Recognition of the ribosomal silencing factor RsfS by a helical minibinder

RsfS is a bacterial protein that keeps the two ribosomal subunits from joining. The target here came from Bacillota, and its site was a surface of strands, helix and loops, with aromatic and aliphatic side chains alongside several charged ones.

Target sequence: MTDSKTLVREIVKVLDEKKAMNIVAIETEEVTIVSDFFVIASGMSNTHTKSLADDVEYEIKKRLGIDPEHIEGRATGWILLDYGSVIVHVFQQESREYYNLERLWTDAKVFDISDILTQD

Starting binder, 89 residues: NNSSEGTKKELIKAIDELLEALIAEGIRKVREAGVDVGKLPIVIVLLRIALEKVKREVREAKPVDVDRIKALMARARSEFRKPVERIIQ

In silico complex, binder last:
């Protein structure tokens, strides 16, 4: 059985392995009914952004046996994977700056993923 | 229970109506503020996800807790309005 923190950590591992930029996890349980966590990351291009989303879906299925409930936004610069308790947002860099998702949920606490990330 | 099934249908309809009303309200507010409505889709998508989860709870309940559903609807409304106000600023 996979709890939401384990799911978050594995998603972050995949994103880090696939060279996503600016990976952040935030605890959303107390600020929205949507999910318990958001995981937010950037791709270097539209192509990389799509690859990251595909890699998360493939690897999480392979590692944990979990499929997303919904996937949205495959067309352009912002892709959402809804795992129920965890929502993954993969943005092309310009889209992340435009939507500024973190500002919209400034009340949420950051979930510490520093032990997973391989970058300084 | 037939009354339970009628209640669930009314709640589903109310949730769908809430979604439509909140989207219209958000668009109207952002336009009146002179801000780019293109910022709304991320908040609207999250609202849709939230309300689909509420509808799922209604469908699965045995029996449905109407007060709880109404409280979740009120939370979704507040959770939509807050980021809309932040977009307008």
């Amino acid at each position: 059985m996979t709890d939401s923190k384990t799911l978050v950590r594995e998603i972050v591992k995949v994103l880090d392995e696939k060279k996503a930029m600016n990976i952040v996890a935030i605890e959303t349980e107390e600020v929205t009914i949507v999910s318990d966590f958001f995981v937010i990351a950037s791709g270097m291009s539209n192509t990389h952004t799509k690859s990251l989303a595909d890699d998360v879906e493939y690897e999480i299925k392979k590692r944990l046996g979990i499929d997303p409930e919904h996937i949205e936004g495959r067309a352009t610069g912002w892709i959402l994977l809804d795992y129920g308790s965890v929502i993954v947002h993969v943005f092309q860099q310009e889209s992340r700056e435009y939507y500024n998702l973190e500002r919209l949920w400034t009340d949420a606490k950051v979930f510490d993923i520093s032990d997973i990330l391989t970058q300084d | 229970n037939n009354s339970s099934e009628g209640t669930k249908k009314e709640l589903i309809k109310a949730i769908d109506e809430l979604l439509e009303a909140l989207i219209a309200e958000g668009i109207r507010k952002v336009r009146e503020a002179g801000v780019d409505v293109g910022k709304l889709p991320i908040v609207i998508v999250l609202l849709r996800i939230a309300l689909e989860k509420v509808k799922r709870e209604v469908r699965e309940a045995k029996p449905v807790d109407v007060d709880r559903i109404k409280a979740l609807m009120a939370r979704a409304r507040s959770e939509f309005r807050k980021p809309v106000e932040r977009i307008i600023q």

All structures and rankings were computed, so they express the predicted quality of an interface and were not checked by experiment.

The starting binder met RsfS mainly through its second and third helices. Each variant was built on, and compared with, the best design so far, called the template.

The variant Gly38Ile + Leu46Met + Ala50Leu, all in the second helix, ranked worse. Ile38 lay against target Tyr98, where glycine had made a backbone hydrogen bond, and binder Lys39 lost its own hydrogen bonds to that tyrosine and came near the like charge of target Arg103. Met46 kept the leucine's partners, while Leu50 touched target Val34 as well as Ile33. The lost bonds may have mattered, but no single replacement could be blamed.

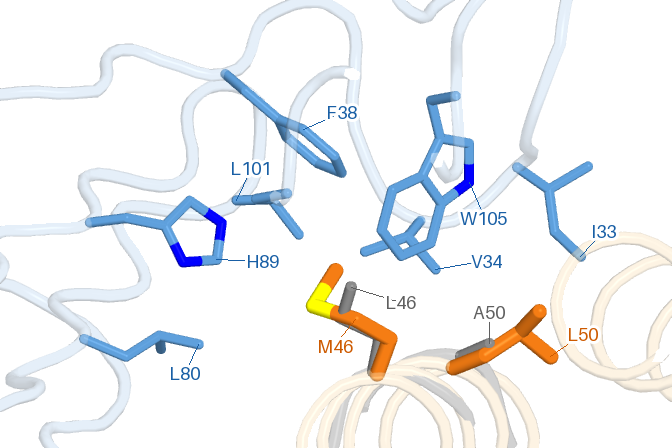
Leu46Met and Ala50Leu near target Ile33, Val34, Phe38 and Trp105, with old side chains gray, new ones orange and target residues blue. Each close-up shows one of several predicted models, with close polar atoms joined by dashes; the description keeps to bonds found in a majority of the models.

With Ala50Arg alone, predicted affinity fell. Arginine extended the alanine's contact with target Ile33 to Val34, but binder Lys53 stopped packing against Val34. A long, charged side chain probably fitted poorly beside this nonpolar loop.

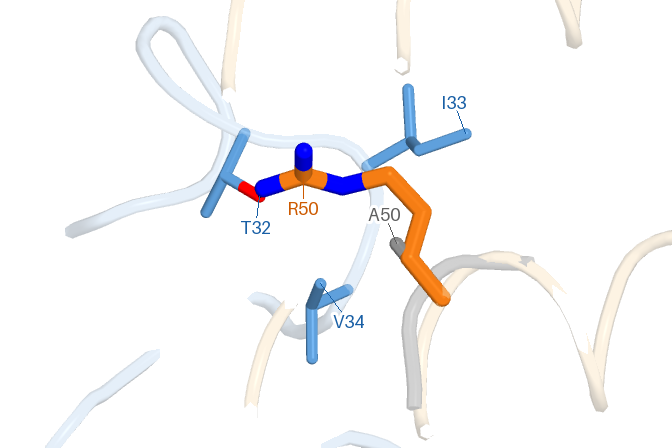
Ala50Arg beside target Thr32, Ile33 and Val34.

Lys39Leu, early in the second helix, made the modelled interface deteriorate. Lysine had rested on target Tyr98 and hydrogen-bonded to it. Leucine, whose side chain cannot form such bonds, met Tyr99 instead, apparently a poor exchange.

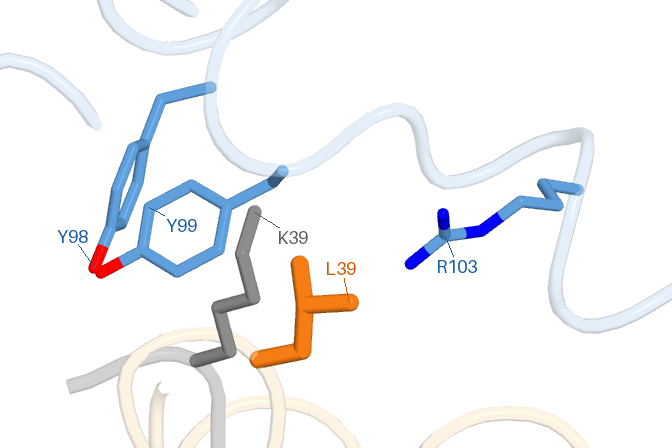
Lys39Leu with target Tyr98, Tyr99 and Arg103.

Pro83Ile, in the third helix, ranked better and became the template. Both residues lay against target Leu104 and Trp105, so the partners were unchanged. Isoleucine may have covered this hydrophobic pair more fully, and it restored the backbone amide hydrogen that proline lacks, which could have steadied the helix.

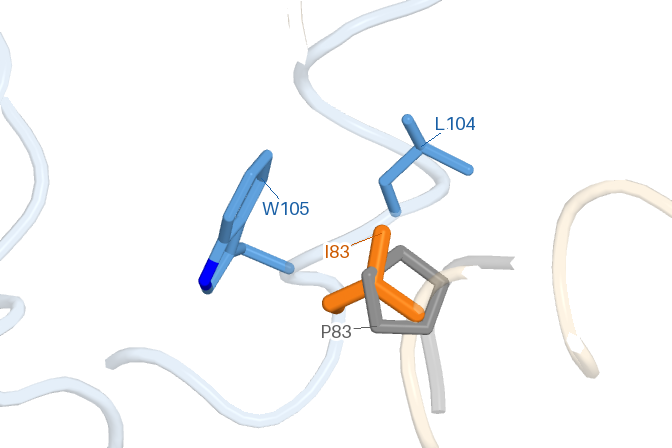
Pro83Ile against target Leu104 and Trp105.

Predicted affinity rose with Pro41Asp, which was also carried forward. Proline had only grazed target Trp78, whereas aspartate settled against Tyr99, and binder Asp36 gained packing on target Tyr98. Closer engagement of the two tyrosines was a plausible cause, as was removing a proline from the second helix.

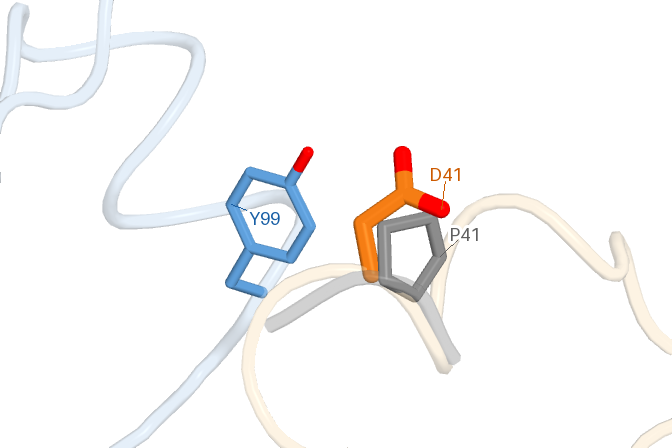
Pro41Asp beside target Tyr99.

Gly38Glu left the ranking about level and was not kept. In this template glycine made only marginal contact. Glutamate packed against target Tyr98, but that residue lost its hydrogen bonds with binder Lys39 and its packing with binder Asp36, so gain and loss may have cancelled.

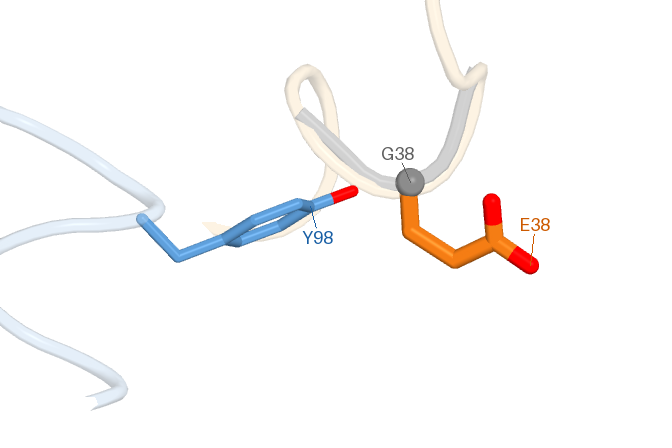
Gly38Glu beside target Tyr98.

The modelled interface deteriorated with Arg86Val, in the third helix. Arginine had formed a salt bridge with target Asp107 and a hydrogen bond to the backbone of Leu104. Valine retained the backbone bond to target Arg103 and leaned on Arg103 and Leu104, but this packing seemed not to replace the polar interactions.

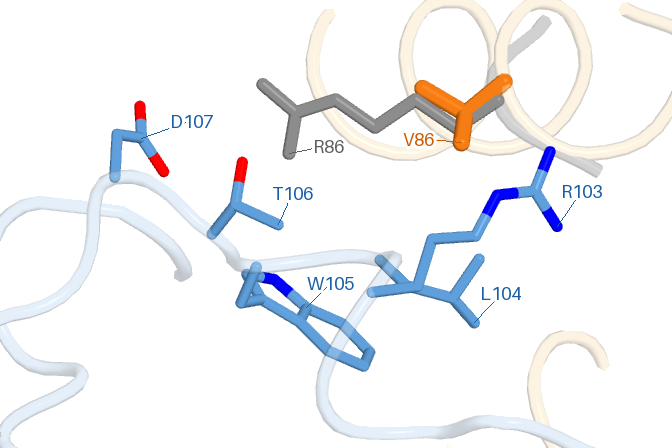
Arg86Val with target Arg103, Leu104 and Asp107.

Asp41Phe + Leu46Ile + Arg86Asn ranked worse. Phe41 gave up target Tyr99 and found no stable partner. Ile46 merely brushed target Val34 and His89, where leucine had packed against Phe38, His89 and Trp105, and Asn86 lost the arginine's salt bridge and hydrogen bonds. All three positions lost contact, so their shares could not be separated.

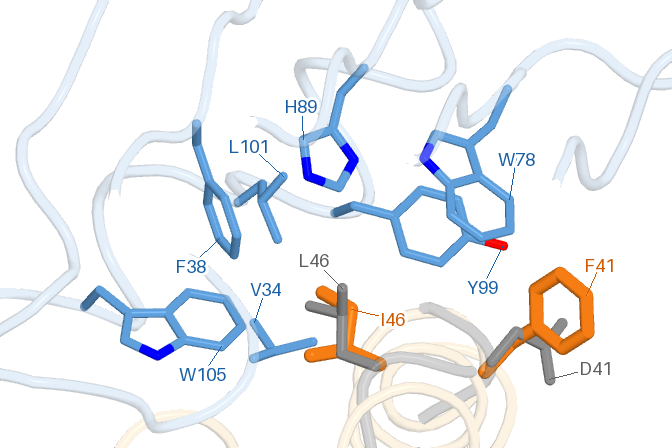
Leu46Ile and Asp41Phe with target Phe38, His89, Tyr99 and Trp105.

Gly38Met made little difference to predicted affinity, and glycine stayed. Like glutamate, methionine reached target Tyr98 at the expense of contacts from binder Asp36 and Lys39. Neither a charged nor a nonpolar side chain brought a net benefit here.

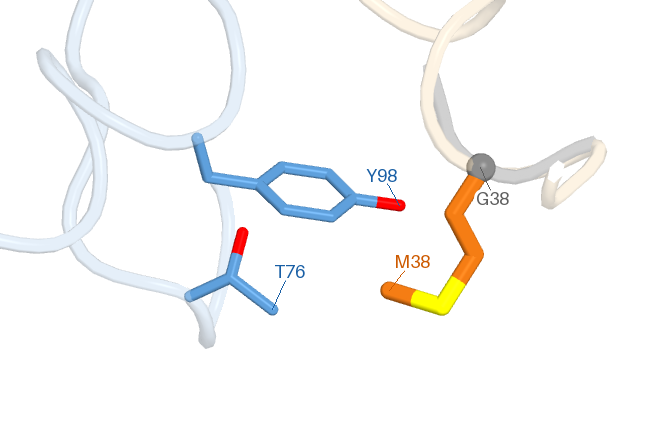
Gly38Met near target Thr76 and Tyr98.

With Ile42Asn, in the second helix, predicted affinity fell. Isoleucine had sat among the aromatic rings of target Trp78, Phe91 and Tyr99. Asparagine kept only Trp78, adding a hydrogen bond to its backbone, and the binder shifted on the target, losing bonds to Tyr98. The aromatic cluster appeared to prefer a nonpolar occupant.

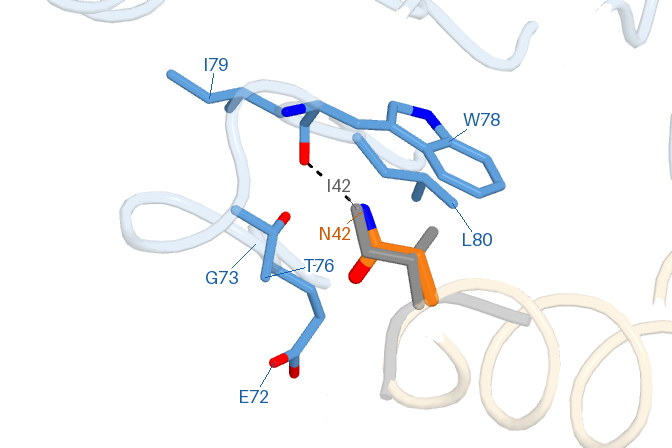
Ile42Asn near target Trp78 and Leu80, with the old binder laid onto the new pose.

Ala76Trp, in the third helix, ranked worse. Alanine had scarcely reached target Ile33. Tryptophan covered Ile33 and Val34, while binder Ala50 lost its contact with Ile33, suggesting that the large ring crowded a loop already served by the second helix.

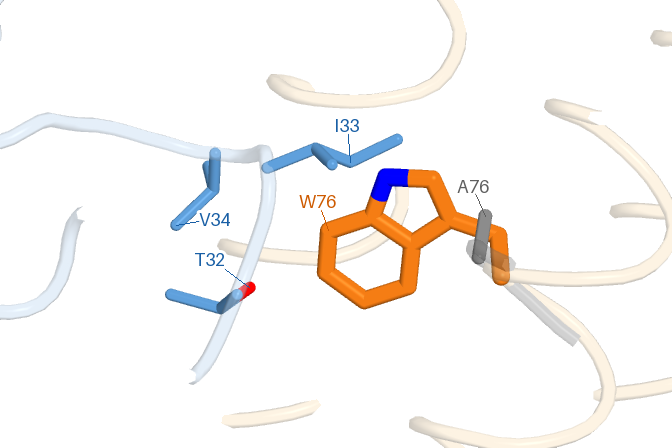
Ala76Trp beside target Thr32, Ile33 and Val34.

The modelled interface was about as good with Ile49Trp, and the template stood. From the second helix, isoleucine had contacted target Val34, His70, Leu80 and Ile87. Tryptophan traded Val34 for Glu72 and Asp82, while binder Val45 lost target Trp78 and binder Glu79 lost its hydrogen bond to target Thr32. There seemed to be room for the ring, but no advantage in it.

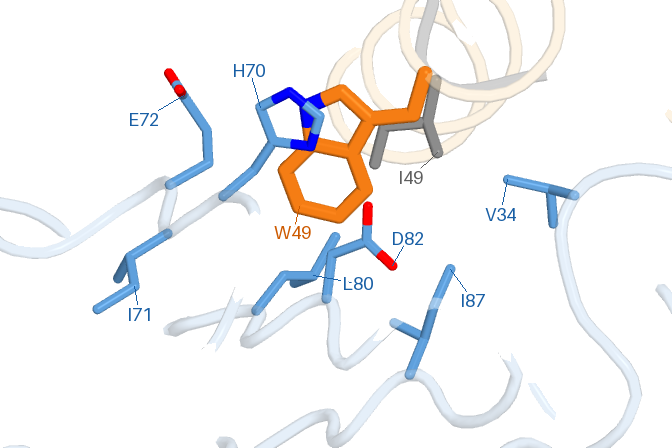
Ile49Trp among target His70, Glu72, Leu80, Asp82 and Ile87.

Ala76Val ranked about the same and was not adopted. Valine made firmer contact with target Ile33, but binder Ile49 and Ala50 lost their packing on target Val34. Taken with the tryptophan result, this suggested that position 76 tolerated only modest bulk.

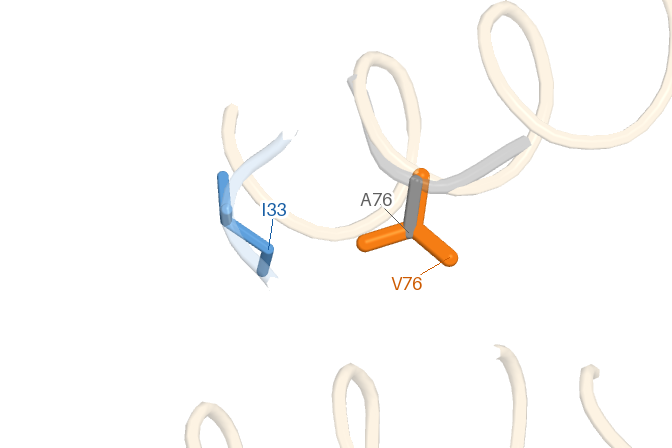
Ala76Val beside target Ile33.

Arg86Asp lowered predicted affinity. Of the arginine's interactions, only the backbone hydrogen bond to target Arg103 survived, and binder Ile87 also lost target Leu104. A short, negative side chain could not pair with target Asp107 and may have been repelled by it.

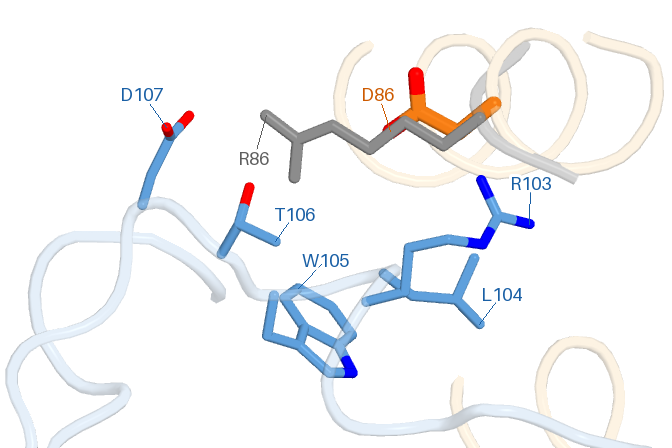
Arg86Asp with target Arg103, Leu104 and Asp107.

With Ile42Val + Val43Pro + Ala50Ser the modelled interface improved, and all three entered the template. Val42 stayed against target Trp78 and Tyr99, exchanging Phe91 for Leu101. Pro43, like the valine before it, hardly met target Leu104, and Ser50 kept the alanine's contacts with Ile33 and Val34. Binder Asp41 gained a hydrogen bond to target Tyr99, perhaps through a small adjustment early in the second helix, but the credit could not be assigned to any one replacement.

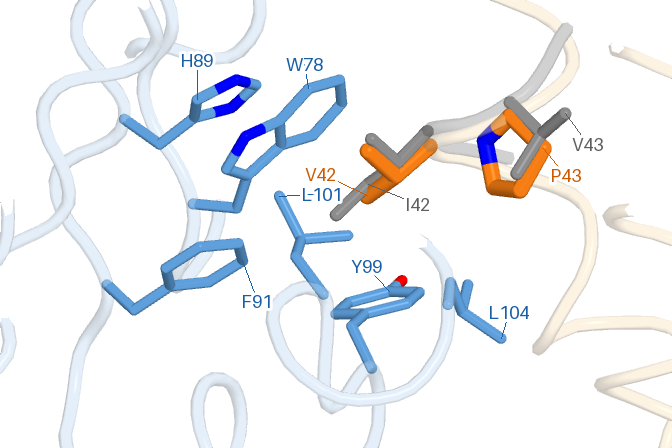
Ile42Val and Val43Pro with target Trp78, Phe91, Tyr99, Leu101 and Leu104.

Val42Met + Leu46His + Lys53Arg ranked far worse. Met42 added contacts with target His89 and Phe91, His46 hydrogen-bonded to His89 but lost Ile87, and Arg53 kept the lysine's polar bonds while adding a salt bridge to target Glu69. Binder Asp41, however, lost its hold on target Tyr99. The contacts did not readily explain so large a fall, although burying a polar histidine beside target Phe38 and Trp105 may have contributed.

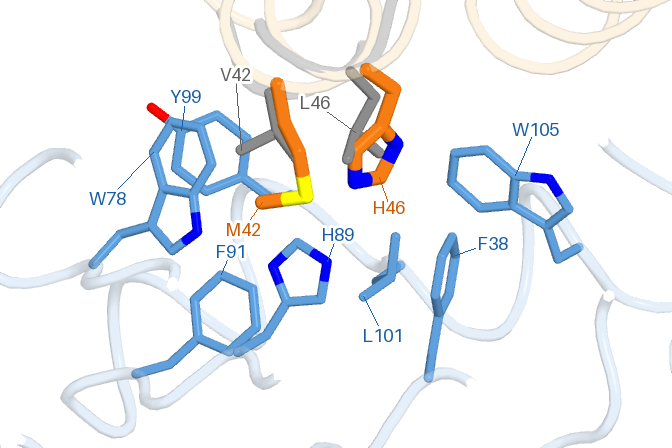
Leu46His and Val42Met among target Phe38, Trp78, His89, Phe91 and Trp105.

The best design thus carried Pro41Asp + Ile42Val + Val43Pro + Ala50Ser + Pro83Ile. It ranked far better than the start, and its interface was predicted with confidence.

Its sequence: NNSSEGTKKELIKAIDELLEALIAEGIRKVREAGVDVGKLDVPIVLLRISLEKVKREVREAKPVDVDRIKALMARARSEFRKIVERIIQ

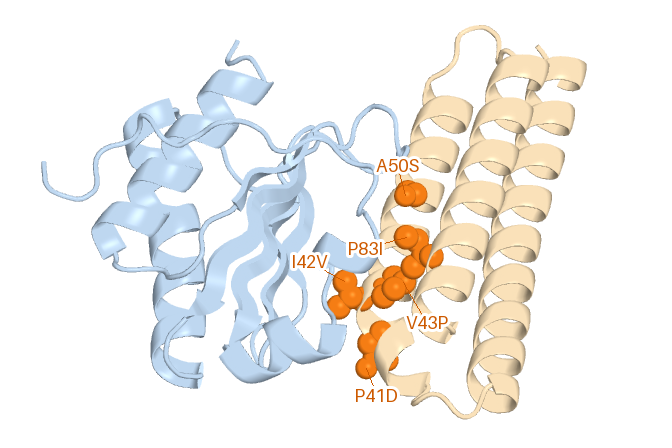
The whole final complex, with the target pale blue, the binder pale orange and side chains that differ from the start as orange spheres.

The predictions favored a binder with a nonpolar core of contacts: Val42 against target Trp78, Tyr99 and Leu101; Leu46 against Phe38, Ile87, His89 and Trp105; Ile49 against Val34, His70 and Leu80; and isoleucine rather than proline at 83, against Leu104 and Trp105. Polar residues completed the interface. Binder Asp36, Lys39 and Asp41 hydrogen-bonded to the target's Tyr98 and Tyr99 pair, while binder Lys53, Arg56, and Lys82 with Arg86 paired with target Asp82, Glu69 and Asp107, respectively. Among these, single replacements supported lysine at 39, aspartate at 41 and arginine at 86.

The predictions also favored small side chains at binder positions 50 and 76, facing the target's Ile33 loop, and gave no reward for added bulk at 38 or 49. They argued against polar asparagine at 42 and against removing the positive charge at 39 or 86. Every variant that replaced Leu46 ranked worse, though none tested it alone. Added contacts did not reliably improve a ranking, particularly when they displaced those of a neighbor.